# Mutating a nanobody against a bacterial carbon monoxide dehydrogenase

The target was a protein from Alkalihalobacillus annotated as a carbon monoxide dehydrogenase, possibly just one domain of it. The site was a methionine-rich patch where a strand and its adjoining loop lie beside a helix. The binder was a 126-residue nanobody (VHH), numbered here sequentially along the chain rather than by an antibody scheme.

Target sequence: MTVAQEVGRVQRHIEDVWGYVKEMNNWAVNMPGYVDYQEVSEDVSLWTLKVEAGMFKRDVEFTVTKTEFIEPTELTFTLKAKKEGIVGSGSFKASIVDEQTTDIEINLQMVGKGMMEGMINNLLAKTLPNQCKELKDNIKQVLESEEVKSK

Starting nanobody: QVQLVESGGGLVQAGGSLRLSCAASGNIFPMYEFGWYRQTPGSQRELVATIVSIEGEFAGNTNYVDSVKGRFTISGDNAKNTVYLQMSSLKPEDTAVYYCNLLELNIRTWEPSEYWGQGTQVTVSS

Every structure and binding verdict below was computed, and none was measured.

In the starting model, the nanobody's Met31, Glu33, Val52, Leu103 and Leu105 surrounded the target's Met119, while its Ile107 and Trp110 lay against the target's Phe56. Each candidate added mutations to the baseline, meaning the best design so far, and was compared with it. Mutations always refer to the nanobody.

## CDR3 and its neighbours around the methionine patch

With L105Y, predicted affinity fell sharply. The nanobody's Leu105, in CDR3, had rested on the target's Met116 and Met119, but the tyrosine version could not be placed reliably on the target. A larger, rigid ring with a polar hydroxyl may fit poorly where a leucine nestles between methionines.

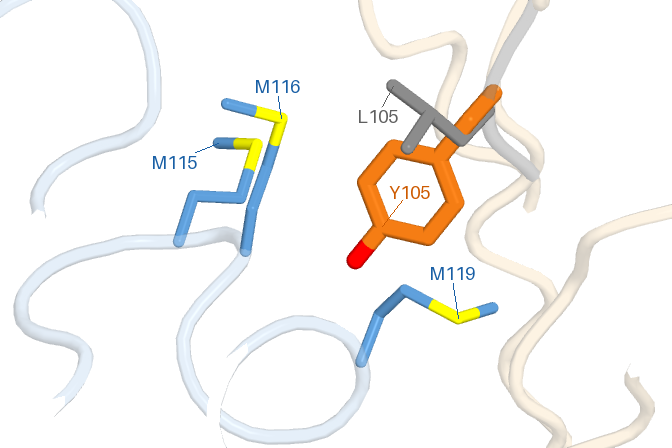
L105Y beside the target's Met115, Met116 and Met119, with the old side chain in gray, the new one in orange and target residues in blue. Each close-up shows one of several predicted models, with close polar atoms joined by dashes; a bond that most other predictions lack is treated as absent in the text.

V52H+E55W+L103I+T109W was predicted to be severely damaging. In CDR2, Val52 had touched the target's Met119 and Asn122, and Glu55 had hydrogen-bonded to the backbone of the target's Gly54. In CDR3, Leu103 had covered the target's Met115, Met116 and Met119, while Thr109 was peripheral. No dependable binding mode emerged, and the blame could not be pinned on one mutation.

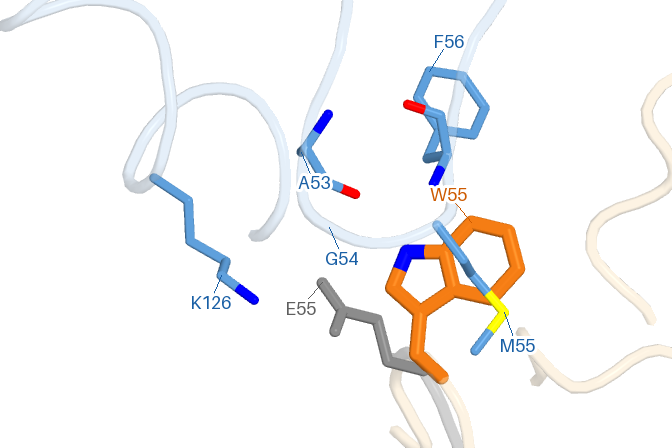
E55W near the target's Gly54, Met55 and Phe56, with the variant superimposed on the baseline's pose.

M31L+Y32R+I107S+W110Y also brought a large fall in predicted affinity. Met31 in CDR1, and Ile107 and Trp110 in CDR3, had all leaned on the target's Phe56, whereas Tyr32 only grazed its Met119. The new complex was too uncertain to interpret, though altering so much of the nonpolar cover of one aromatic ring was a plausible cause.

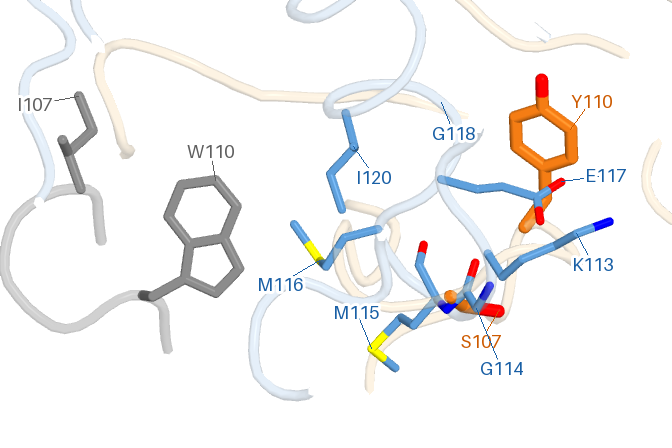
W110Y and I107S superimposed on the baseline's pose, with the target's Met115, Met116 and Ile120 among the residues drawn.

P30I was predicted to be tolerated, with no real change. Pro30 in CDR1 had no stable partner, and isoleucine reached the target's Met55. Meanwhile the nanobody's Glu33 lost contact with the target's Met119, so gain and loss may have cancelled. The mutation was not kept.

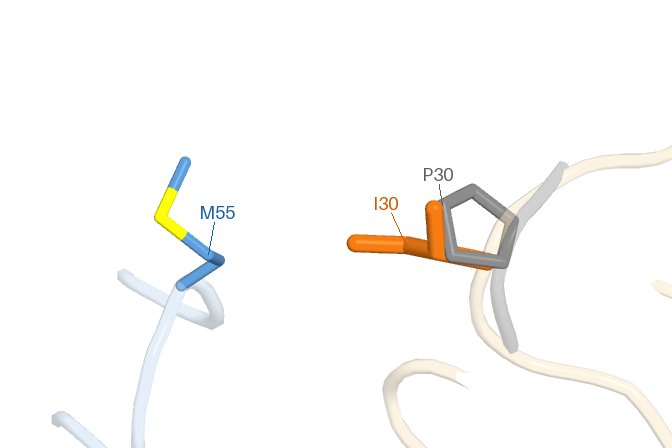
P30I next to the target's Met55.

Predicted affinity dropped steeply for I54V+L103Q+L105Q+R108V. Ile54 in CDR2 had touched the target's Asn122, Arg108 had skimmed its Arg58, and both leucines had sat on its methionines. The model settled on no clear arrangement. Glutamine amides are costly to bury without hydrogen-bond partners, which made them suspects, but neither was tested alone.

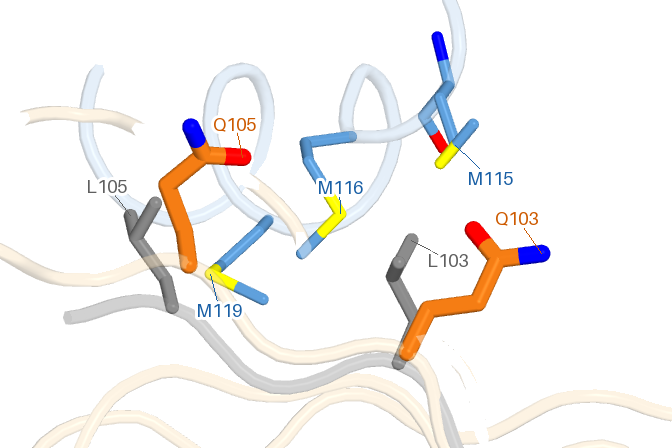
L103Q and L105Q by the target's Met115, Met116 and Met119.

V52L on its own was predicted to be damaging. Valine had fitted against the target's Met119 and Asn122, and with leucine the nanobody's position became uncertain. Both side chains are hydrophobic, so the likelier problem was limited room beside the helix.

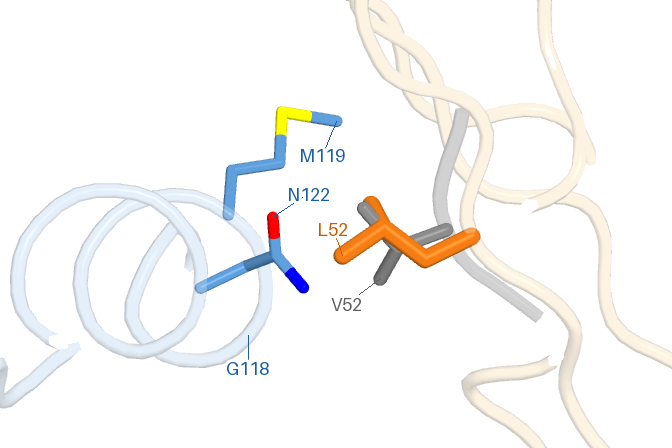
V52L facing the target's Gly118, Met119 and Asn122.

For Y32L+L103G+L105F+E114L, predicted affinity fell a long way. Tyr32 and Glu114 had been marginal to the interface, but the leucines were central, and no trustworthy complex remained. Glycine removed one side chain from the target's methionine patch and phenylalanine enlarged the other. Either could have hurt, as could the outer mutations.

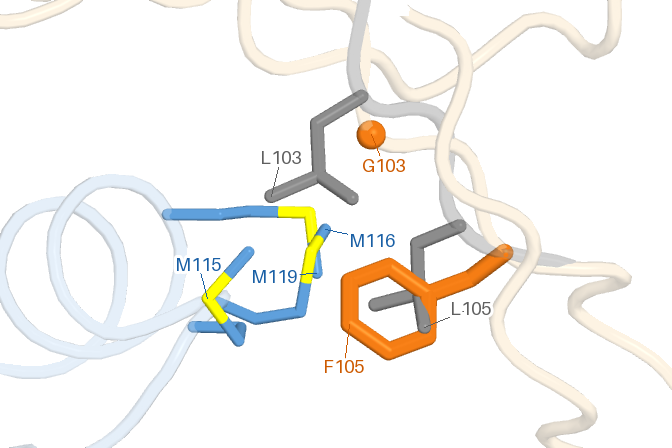
L105F and L103G with the target's Met115, Met116 and Met119.

W110Y alone was predicted to be damaging. The tryptophan had spanned the target's Phe56, Arg58, Lys83, Glu84 and Ile120, while the tyrosine variant found no convincing placement. A single ring probably could not cover what the broad indole had. The starting nanobody remained the baseline.

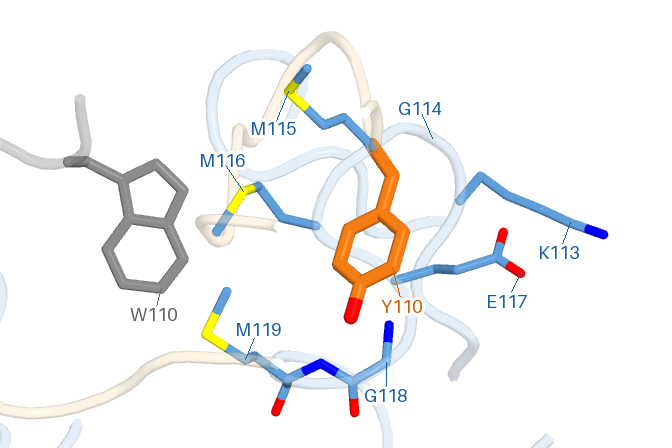
W110Y superimposed on the baseline's pose, with the target's stretch from Lys113 to Met119.

## CDR1 and CDR2 along the target's helix

Predicted affinity rose with Y32N, which became the new baseline. Tyrosine and asparagine at this CDR1 position both only brushed the target's Met119, so the contacts did not explain the gain. A small polar side chain may simply have suited the rim of the interface, or the shape of the loop.

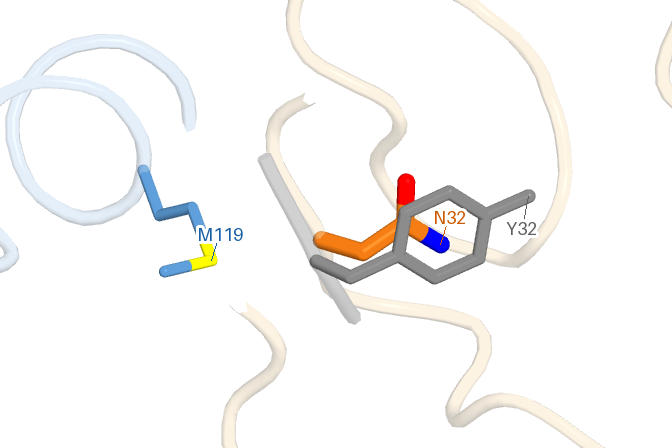
Y32N near the target's Met119.

I54F was predicted to be advantageous and was carried forward with Y32N. In that baseline, Ile54 had touched the target's Asn122 and Lys126, both on the helix. Phenylalanine kept Lys126 and reached across to Ala53 and Phe56 on the target's strands. The ring probably helped by bridging the two sides of the site.

Its neighbours adjusted too. The nanobody's Glu55 moved a backbone hydrogen bond from the target's Gly54 to Phe56 and gained packing on Met55. The nanobody's Trp110 settled onto the target's Phe56 as Pro30 left it, and framework residue Asn61 no longer packed against the target's Asn122.

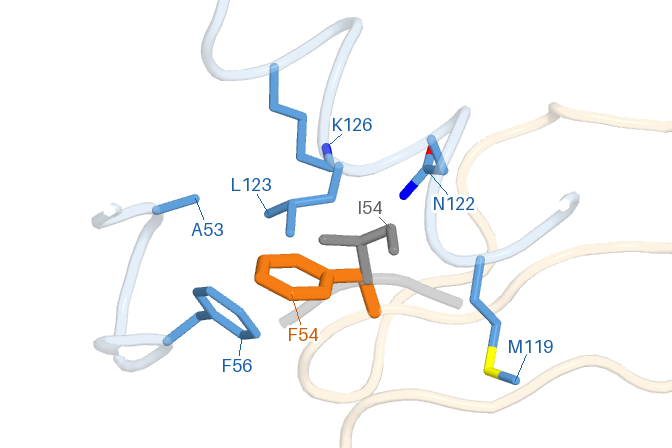
I54F among the target's Ala53, Phe56, Asn122, Leu123 and Lys126.

N32V lowered predicted affinity. Like asparagine, valine made only glancing contact with the target's Met119. Elsewhere, the nanobody's Glu55 lost its hydrogen bond to the target's Phe56 backbone, and Met31 left the target's Leu123. New contacts from Asn61 to the target's Asn122 and from Trp110 to its Lys83 apparently did not compensate.

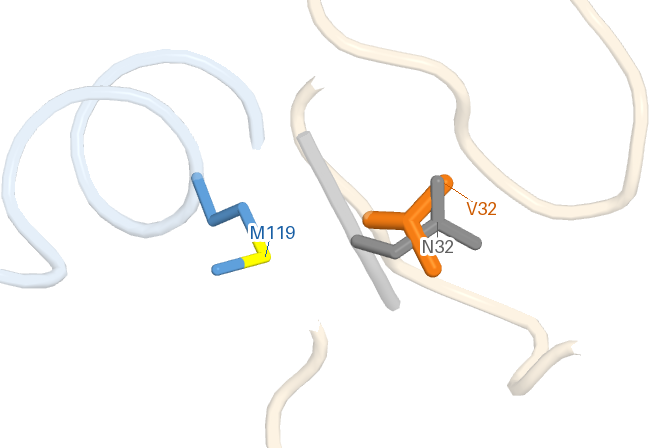
N32V near the target's Met119.

N32I was likewise predicted to be damaging. Isoleucine stayed at the fringe of the target's Met119, Trp110 again picked up the target's Lys83, and Glu55 again lost its bond to the target's Phe56 backbone. The repetition suggested that nonpolar, beta-branched residues here disturbed the neighbouring loops without burying useful surface. Asn32 stayed.

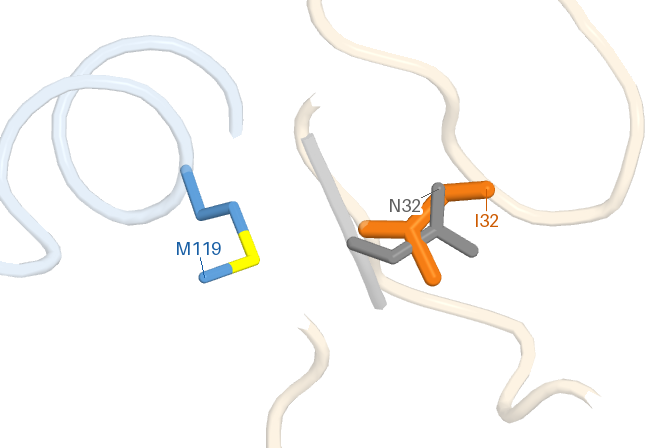
N32I near the target's Met119.

With V52I, predicted affinity fell. Isoleucine touched the same target residues as valine did in this baseline: Gly118, Met119 and Asn122. The nanobody's Asn61 gained a hydrogen bond to Asn122, but Met31 came off the target's Leu123 and Trp110 off its Met116. As with leucine, one extra carbon seemed too much this close to the helix.

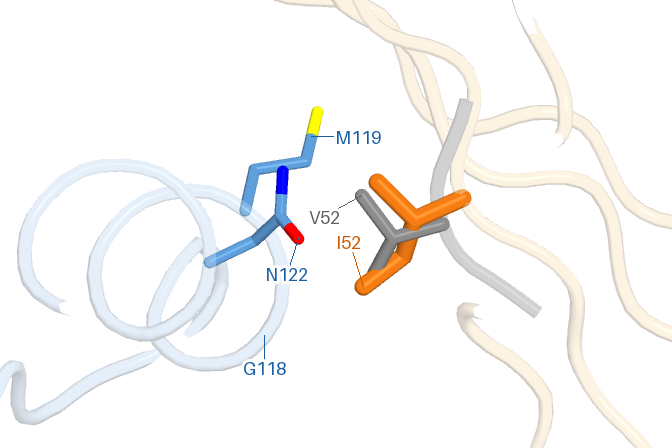
V52I against the target's Gly118, Met119 and Asn122.

## The target's strand edge and the outer loop positions

P30I+E55D+E104Q+E111K was predicted to be advantageous, and all four mutations joined the baseline. Where proline had no lasting contact, Ile30 lay on the target's Met55 and Phe56. The shorter Asp55 kept the packing and backbone hydrogen bond with the target's Met55, but gave up glutamate's contacts with Gly54 and Phe56. In CDR3, Glu104 had grazed the target's Met119, and neither Gln104 nor Lys111 engaged the target steadily.

Elsewhere, the nanobody's Phe54 gained the target's Leu123, Asn61 regained Asn122, and the backbone of Arg108 hydrogen-bonded to the target's Arg58. Met31 lost the target's Leu123 and Trp110 lost its Met116. No single mutation could take the credit, particularly as P30I alone had been neutral in the starting design.

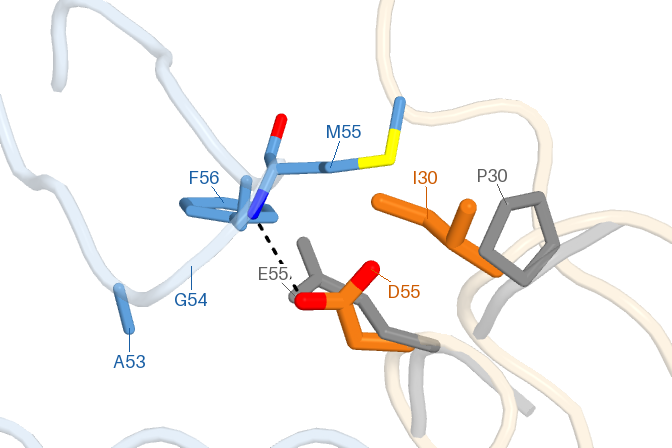
E55D and P30I along the target's Ala53, Gly54, Met55 and Phe56.

I30P+F54L+D55E+R108L made predicted affinity fall sharply. Proline abandoned the target's Met55 and Phe56. Leu54 touched only the target's Asn122, in place of phenylalanine's reach over Ala53, Phe56, Leu123 and Lys126. Leu108 scarcely met the target's Arg58, and the backbone hydrogen bonds to it from nanobody positions 107 and 108 disappeared.

The restored Glu55 did form a salt bridge with the target's Lys126 and a hydrogen bond to its Gly54 backbone, but such additions were evidently not enough. Losing the aromatic bridge was a likely contributor, given the earlier I54F result, though this candidate did not isolate it.

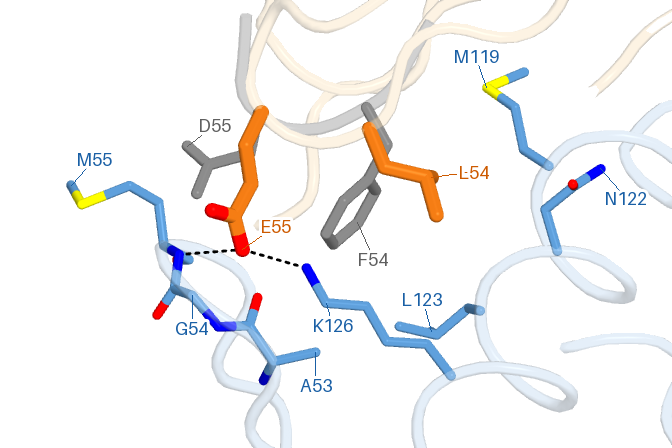
F54L and D55E with the target's Ala53, Gly54, Met55, Asn122 and Lys126.

M31H was predicted to be damaging. Histidine touched the target's Phe56 and Met119 just as methionine had, but the surrounding contacts shifted. Ile30 left the target's Phe56, Val52 left its Gly118, and Leu103 traded its Met119 for Met116. Phe54 gained the target's Met119 and Asp55 its Gly54. A rigid, polar ring probably filled this oily space less well than a flexible methionine.

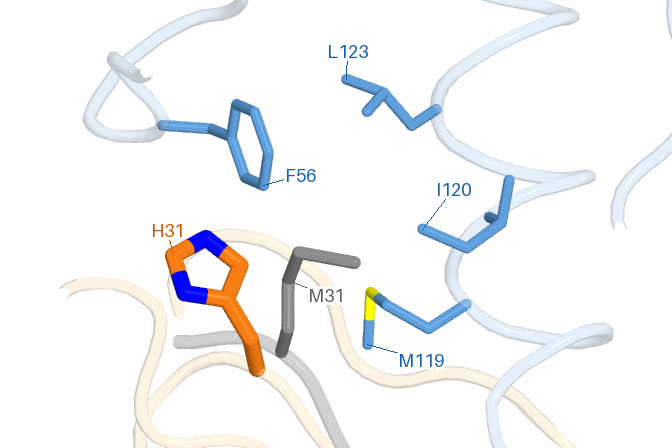
M31H among the target's Phe56, Met119, Ile120 and Leu123.

I28L left predicted affinity essentially unchanged. Neither side chain at this CDR1 position held on to the target. A hydrogen bond appeared between the nanobody's Trp110 and the target's Glu84 backbone without any clear benefit, and the mutation was not adopted.

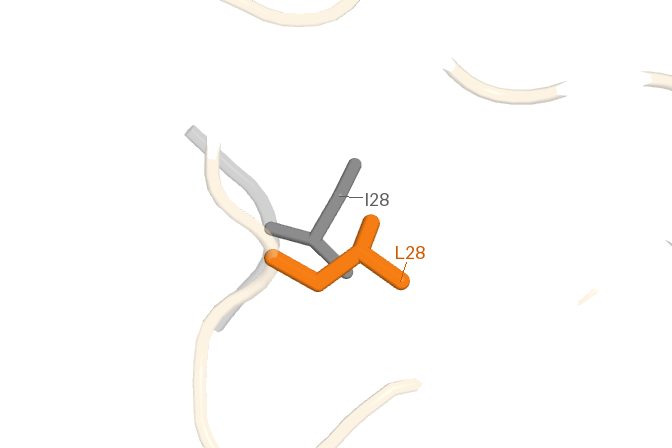
I28L, with no target residue close enough to be drawn.

## The interface as a whole

The best design carried P30I+Y32N+I54F+E55D+E104Q+E111K. Its predicted affinity was far above that of the starting nanobody, and its interface was modelled with confidence.

Final nanobody: QVQLVESGGGLVQAGGSLRLSCAASGNIFIMNEFGWYRQTPGSQRELVATIVSFDGEFAGNTNYVDSVKGRFTISGDNAKNTVYLQMSSLKPEDTAVYYCNLLQLNIRTWKPSEYWGQGTQVTVSS

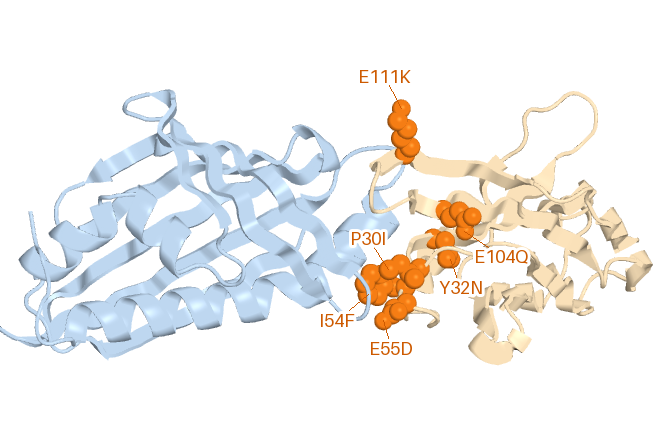
The whole final complex, with the target in pale blue, the nanobody in pale orange and the side chains that differ from the start as orange spheres.

The predictions favored close nonpolar packing around the target's Met119 and Phe56. On the nanobody, that meant a flexible Met31 touching both, a compact Val52 against the helix, and Leu103 and Leu105 on the methionines, although position 103 was never changed alone. Large aromatics were favored at two places: Phe54, bridging strand and helix, and Trp110, spreading from the target's Phe56 to its Arg58, Glu84 and Ile120.

At the rim, the models preferred a small polar Asn32. The best design also had Ile30 on the target's Met55 and Phe56, Asp55 bonded to the Met55 backbone, and the backbone of positions 107 and 108 bonded to the target's Arg58. Support for those features, and for Gln104 and Lys111, came only from combined mutations.

The predictions argued against leucine or isoleucine at nanobody position 52, valine or isoleucine at 32, histidine at 31, and tyrosine at 105 or 110. They also gave no reason to trade well-fitted hydrophobic packing for an extra salt bridge or hydrogen bond.